# Nanobody changes at the interface with a DUF1428 family protein

The target was a DUF1428 family protein from Aquibacillus.

Target sequence: MYTNLYFYLVSSETIDEFMELRHQISDIMLAYGTLEDRVYTTVTEKDSDLHKRFFTILNAEPDEQIILRQTVYRNFSHYVEICEQTKEDDTMKTLTNSVNQLVHGTKMVSASFLCE

Starting nanobody, numbered sequentially like the target: DVQLVESGGGLVQPGGSLRLSCAASGRTDRINAMGWFRQAPGKAREFVVAISVNGITYDAVSLEGRFTISRDNAKNTVYLQINSLRPEDTAVYYCASSLIFDLLAMEHGVAIDYWGQGTLVTVSS

The two are predicted to dock like this:
């Protein structure tokens, strides 16, 4: 399975709108055949040094939250196919533009992973 | 609906610099990212650098920061500044634009909506 992970740094002020737009984007990706598209928030950890280190490594500001998006495809060719199909979807174009305008200087890191 | 026209390619010596331009025309209001790719003879097209509608730039780590993208919003034009040119930088350079912004897809040249015709950069002693 071909898996992409995206970590977004989103201000607390905008996080609710960001999550709403991301959920709508995820629904469209699933409708096109993505095997999984899920968005996660961080769990509140009062005394976790590892959690604090995670925020430090990603250069999160005090008012920022870390959002994880996970997408899963059968393989790289499936990933390419879904990307090529969704780029022609007018709703996807509108939602993507709205997300990009919502997040100043998109603070994001990402990588692709294989199962096994 | 969108046309991309590159210019500024040419012959340069190693260690030199070049500035490439890409003018976008047509329905440019929905473009979320523009960028540059290059293709050396006999090789796959590879990602060089991109700039988002919000002005955030991303470049290929292997290019060691020698490639800088900038944008003139008034002219719908992006520029590629290439510094410390090396013979391995010899390639056709393509401008690209995308209506979605997904850095992983863009790095693979996937989900690109429009491509320019390319401009040749030759680096030789």
């Amino acid at each position: 399975m071909y898996t992409n992970l995206y970590f977004y740094l989103v201000s607390s002020e905008t996080i609710d709108e960001f999550m709403e737009l991301r959920h709508q984007i995820s629904d469209i990706m699933l409708a096109y055949g993505t095997l999984e598209d899920r968005v996660y928030t961080t769990v509140t950890e009062k005394d976790s040094d590892l959690h604090k280190r995670f925020f430090t490594i990603l250069n999160a500001e005090p008012d920022e939250q870390i959002i994880l998006r996970q997408t899963v495809y059968r393989n790289f060719s499936h990933y390419v196919e879904i990307c090529e199909q969704t780029k022609e979807d007018d709703t996807m174009k509108t939602l993507t533009n709205s997300v990009n305008q919502l997040v100043h200087g998109t603070k994001m890191v990402s990588a692709s992973f294989l199962c096994e | 609906d969108v046309q991309l026209v590159e210019s500024g390619g040419g012959l340069v010596q190693p260690g030199g610099s070049l500035r490439l331009s890409c003018a976008a025309s047509g329905r440019t209001d929905r473009i979320n990212a523009m960028g540059w790719f290059r293709q050396a003879p006999g090789k796959a097209r590879e990602f060089v650098v991109a700039i988002s509608v919000n002005g955030i730039t991303y470049d290929a780590v292997s290019l060691e920061g020698r490639f800088t993208i900038s944008r003139d919003n008034a002219k719908n034009t992006v520029y590629l500044q290439i510094n410390s040119l090396r013979p391995e930088d010899t390639a056709v350079y393509y401008c690209a634009s995308s209506l979605i912004f997904d850095l992983l897809a863009m790095e693979h040249g996937v989900a690109i909506d429009y491509w320019g015709q390319g401009t040749l950069v030759t680096v030789s002693s």

All structures and changes in binding reported here were predicted by computation, and none was measured.

## CDR2 edge and CDR3 core

In trial 1, I56->V in CDR2 was predicted to be neutral. Isoleucine had grazed T106 in a target loop, and the smaller valine rested against neighbouring G105 instead, apparently an even trade. The starting design remained the running best.

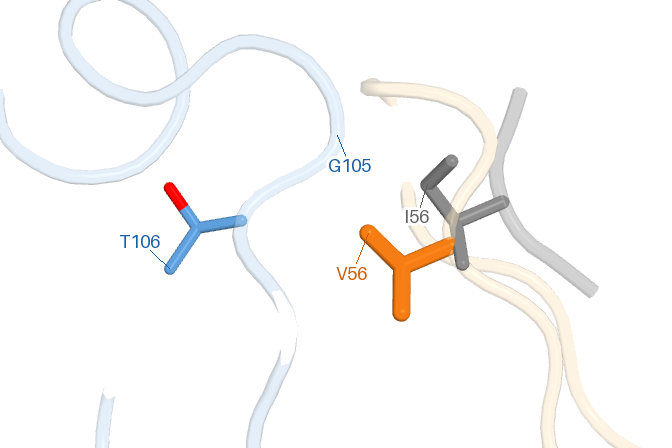
Close-up of I56->V with target G105 and T106, showing the old side chain in gray, the new one in orange and target residues in blue. Each close-up shows one of several predicted models, with close polar atoms joined by dashes; the text follows the consensus of the predictions, so the two can differ.

Trial 2 made F101->Y/L104->F/A105->D in CDR3 and ranked lower than the running best. Binder F101 had lain against target N100, L104 against the strand residues N4, Y6 and S110, and the backbone of A105 had hydrogen-bonded to Y79. The variant could not be placed reliably on the target, so its contacts were unknown. Added bulk or charge may have been responsible, and the changes were dropped.

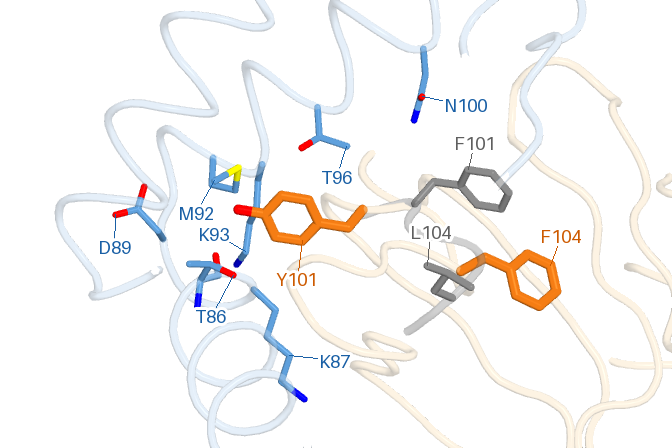
L104->F and F101->Y laid onto the earlier pose, with target residues including K87, M92, K93, T96 and N100.

Trial 3, I56->V/F101->W/H108->Q, was expected to give a stronger binder. Tryptophan kept the contact with target N100 and added a hydrogen bond to it. Histidine had leaned on target F76, whereas glutamine hydrogen-bonded to Y79 and S112; V56 only brushed G105. The pose shifted, giving binder D113 a salt bridge with target K87 and D29 a backbone hydrogen bond to K93, while N32, N54 and A105 lost hydrogen bonds. Since I56->V had been neutral alone, the CDR3 changes were the likelier source of the gain. All three were carried forward.

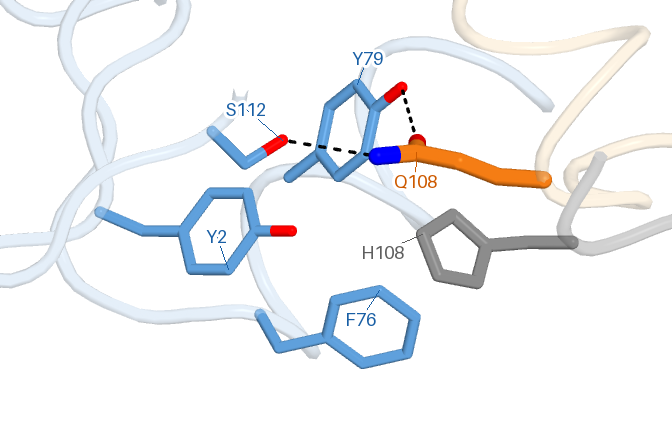
H108->Q with target Y2, F76, Y79 and S112.

Trial 4 combined D102->I/V110->F/A111->D in CDR3 and ranked far lower, with no dependable binding arrangement. Binder D102 had hydrogen-bonded to target Y6, V110 had nestled among the helix residues F76, Y79, V80 and C83, and binder A111 had touched C83. Losing the hydrogen bond, crowding the helix or placing a charge against it could each explain the result. None of the changes was kept.

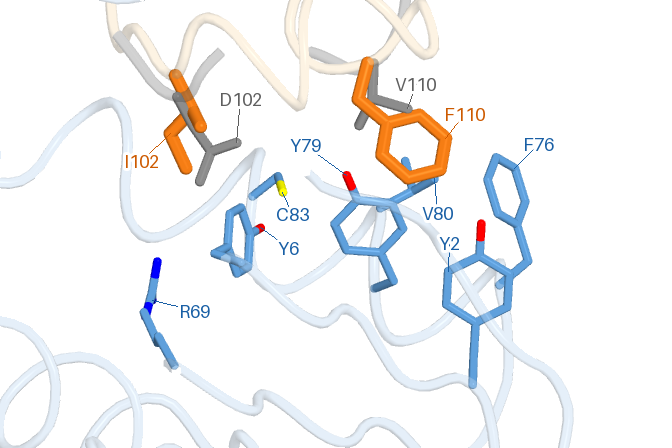
V110->F and D102->I laid onto the earlier pose, with target residues including Y6, F76, Y79, V80 and C83.

A105->G, in trial 5, was predicted to be deleterious and was discarded. Alanine had made only marginal contact with target Y79, and glycine formed a backbone hydrogen bond to it. However, binder D102 lost its bond to Y6, and binder A111 its contact with C83. Glycine may have loosened the loop that positioned those residues.

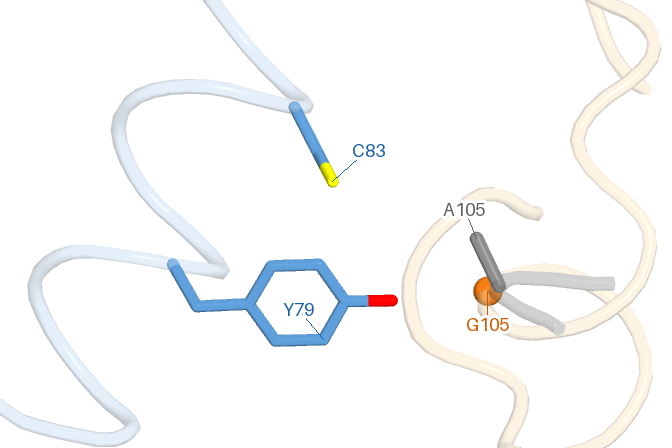
A105->G with target Y79 and C83.

## CDR2 and its neighbouring loops

In trial 6, S52->T in CDR2 was expected to help and joined the running best. Neither residue contacted the target consistently. Elsewhere, binder W101 exchanged its packing against target N100 for M92, D102 and Q108 settled against Y6 and Y79, and D113 lost packing with K87. The extra methyl group may have acted through loop shape, but the contacts offered no direct explanation.

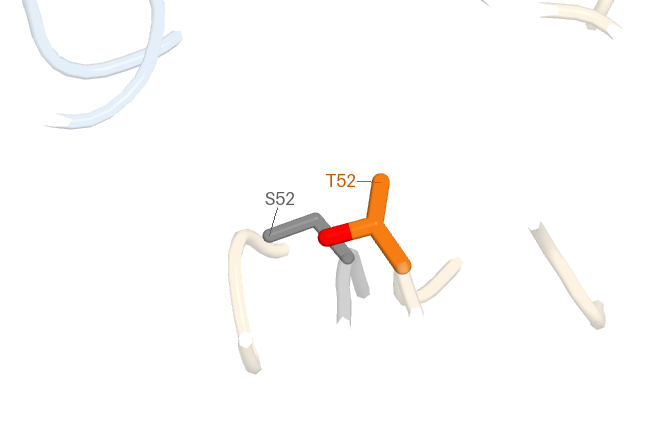
S52->T, with no target residue close enough to be drawn.

Trial 7, R30->Y/L99->H/L103->I, was expected to give a much weaker binder and was set aside. In CDR1, R30 had formed a salt bridge with target E88, whereas tyrosine merely skimmed K93. In CDR3, histidine kept the leucine's contact with target K87, bonded to its backbone and reached K93; I103 still touched M108. The pose moved, and binder A111 lost contacts with E84 and K87. The missing salt bridge was a plausible cause, though it was not tested separately.

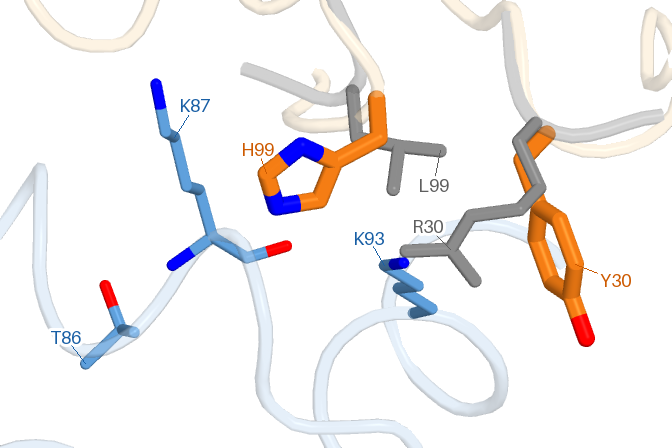
L99->H and R30->Y with target T86, K87 and K93, the old binder laid onto the new pose.

With Y58->R in CDR2, trial 8 ranked higher and became the running best. Tyrosine had hardly reached target G105, while arginine hydrogen-bonded to both the backbone and side chain of target S110. Its long, flexible side chain, tipped with hydrogen-bond donors, appeared to suit this strand. Binder N54 also gained a bond to the N100 backbone and L104 a contact with target A111, although binder A111 lost its packing against E84.

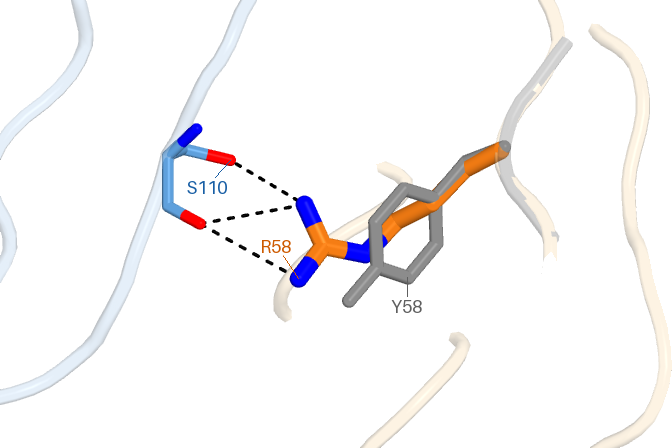
Y58->R with target S110, the old binder laid onto the new pose.

## Contacts along the target strands and helices

Trial 9 introduced R58->K/W101->F/Q108->N and ranked about level with the running best, which was retained. Lysine preserved the bond to the target S110 backbone. Phenylalanine covered T96 and N97 as tryptophan had, and also reached K93. Asparagine reproduced the glutamine's hydrogen bonds to target Y2, Y79 and S112. Each replacement conserved the chemistry of its position, which probably explained the tolerance.

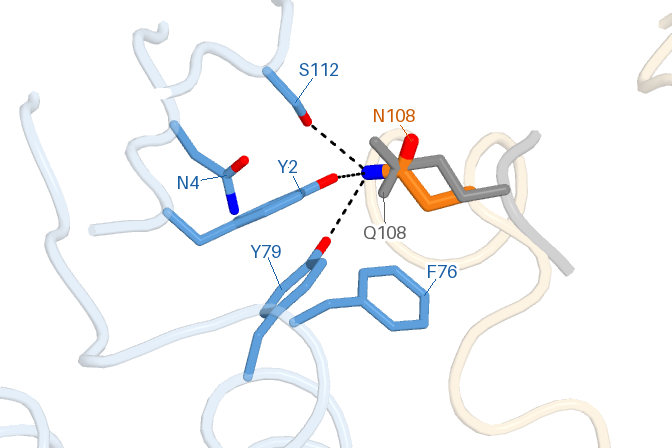
Q108->N with target Y2, N4, F76, Y79 and S112.

In trial 10, W101->L was predicted to be strongly deleterious and was not kept. Tryptophan had spread over T96 and N97 on a target helix, whereas leucine touched only N100. Binder N54 lost its bond to the N100 backbone, and new contacts from binder A105 and A111 did not compensate. Given the tolerance of phenylalanine in trial 9, this surface seemed to need a broad aromatic ring.

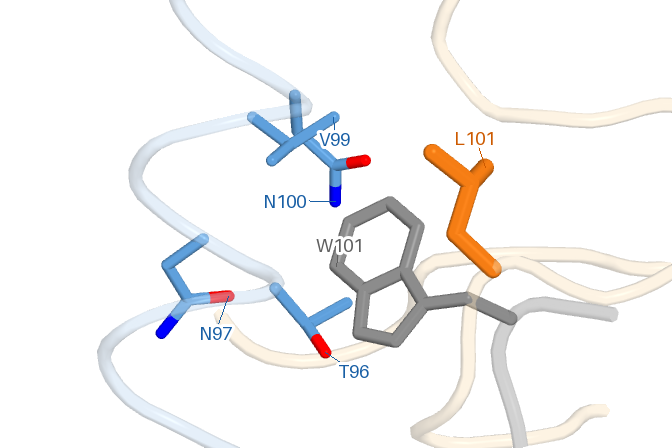
W101->L with target T96, N97, V99 and N100.

V53->T in CDR2, tested in trial 11, was predicted to be neutral. Neither of these similarly shaped side chains held a steady contact with the target, and the running best was unchanged.

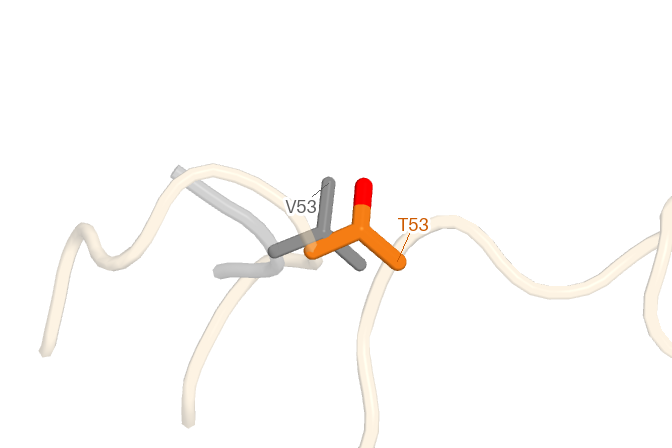
V53->T, with no target residue near enough to be shown.

Trial 12, G55->D/R58->S/A105->T, was expected to hurt considerably. Position 55 in CDR2 stayed clear of the target, and serine lost the arginine's hydrogen bonds to target S110, presumably for lack of reach. Threonine bonded to target Y79 and pressed against C83, both of which alanine had only grazed. The loss at position 58 was a reasonable suspect, but the aspartate or threonine could also have strained a loop. The changes were dropped.

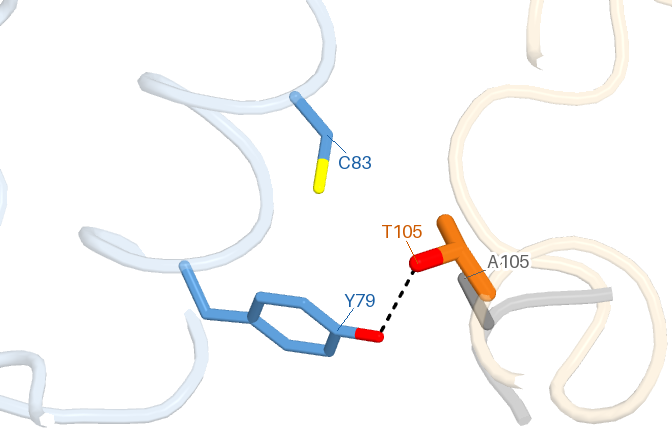
A105->T with target Y79 and C83.

Trial 13 paired V53->T/L99->V, which was predicted to be beneficial and was carried forward. T53 again stayed off the target, and valine, like leucine, lay against target K87. Binder N32 and W101 both gained hydrogen bonds to target N97. Because V53->T had been neutral on the same background, the gain pointed to L99->V, alone or with its partner. The shorter side chain may have let the loops sit closer to the helix.

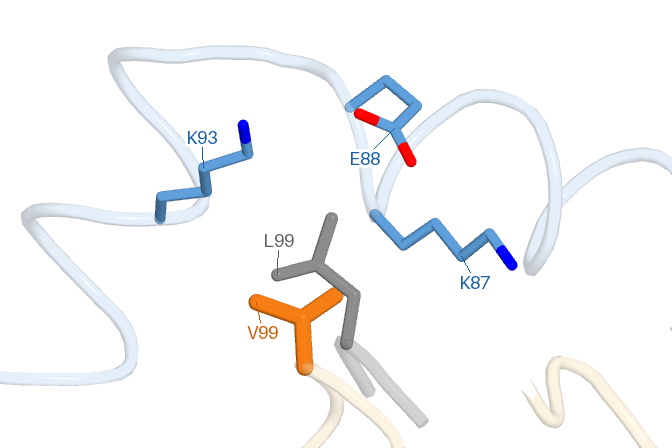
L99->V with target K87, E88 and K93.

With R30->H/W101->H/Q108->I, trial 14 ranked far below the running best and yielded no trustworthy pose. The changes replaced the salt-bridge partner of target E88, shrank the ring covering T96, N97 and N100, and removed the amide that bonded to Y2, Y79 and S112. Their separate costs could not be resolved, and none was kept.

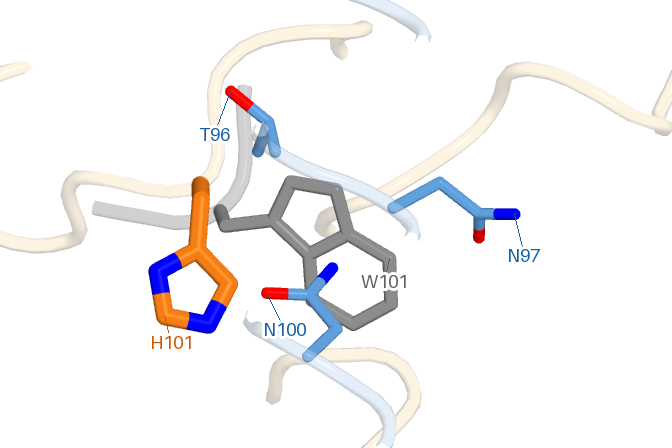
W101->H with target T96, N97 and N100.

Trial 15, V99->I/D102->S in CDR3, was also expected to give a much weaker binder, and its placement was uncertain. Binder V99 had contacted target K87, and D102 had both touched and hydrogen-bonded to Y6. Since the larger leucine had been compatible with a stable pose at position 99, loss of the aspartate seemed the likelier cause. The running best stood.

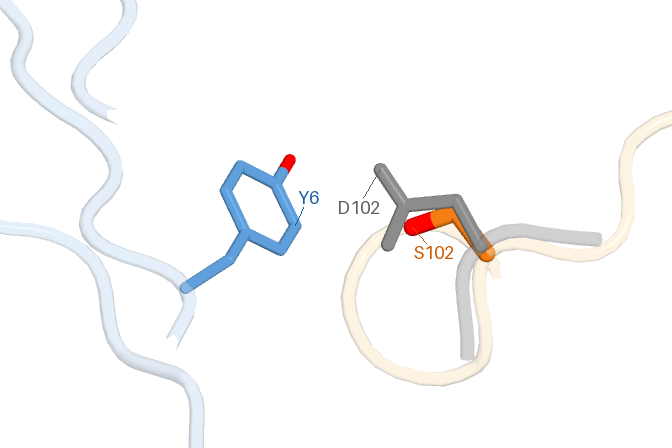
D102->S laid onto the earlier pose, with target Y6.

## The final interface

The best design overall came from trial 13 and carried S52->T/V53->T/I56->V/Y58->R/L99->V/F101->W/H108->Q. It ranked far higher than the start, and its interface was predicted with confidence.

Final sequence: DVQLVESGGGLVQPGGSLRLSCAASGRTDRINAMGWFRQAPGKAREFVVAITTNGVTRDAVSLEGRFTISRDNAKNTVYLQINSLRPEDTAVYYCASSVIWDLLAMEQGVAIDYWGQGTLVTVSS

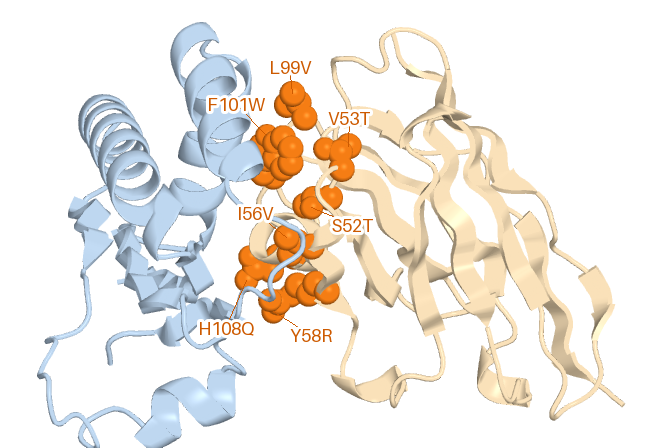
The final complex, with the target in pale blue, the binder in pale orange and side chains that differ from the start as orange spheres.

The predictions favored an interface carried mainly by CDR3. Against the target helices, they favored a large aromatic at binder position 101 over T96, N97 and N100, and valine at 99 beside K87. Along the strands, they favored a long, basic hydrogen-bond donor at 58 for target S110, and an amide at 108 bridging Y2 and S112 to helical Y79. Threonine at 52 was expected to help without direct contact.

Other binder residues appeared worth preserving, although they were changed only in combination: D102 at target Y6, L104 against the strands, V110 and A111 along the helix bearing C83, and R30 opposite E88. The predictions argued against leucine at 101 and glycine at 105. Less certainly, they disfavored short side chains at 58, extra bulk at 104 or 110, and acidic residues at 105 or 111.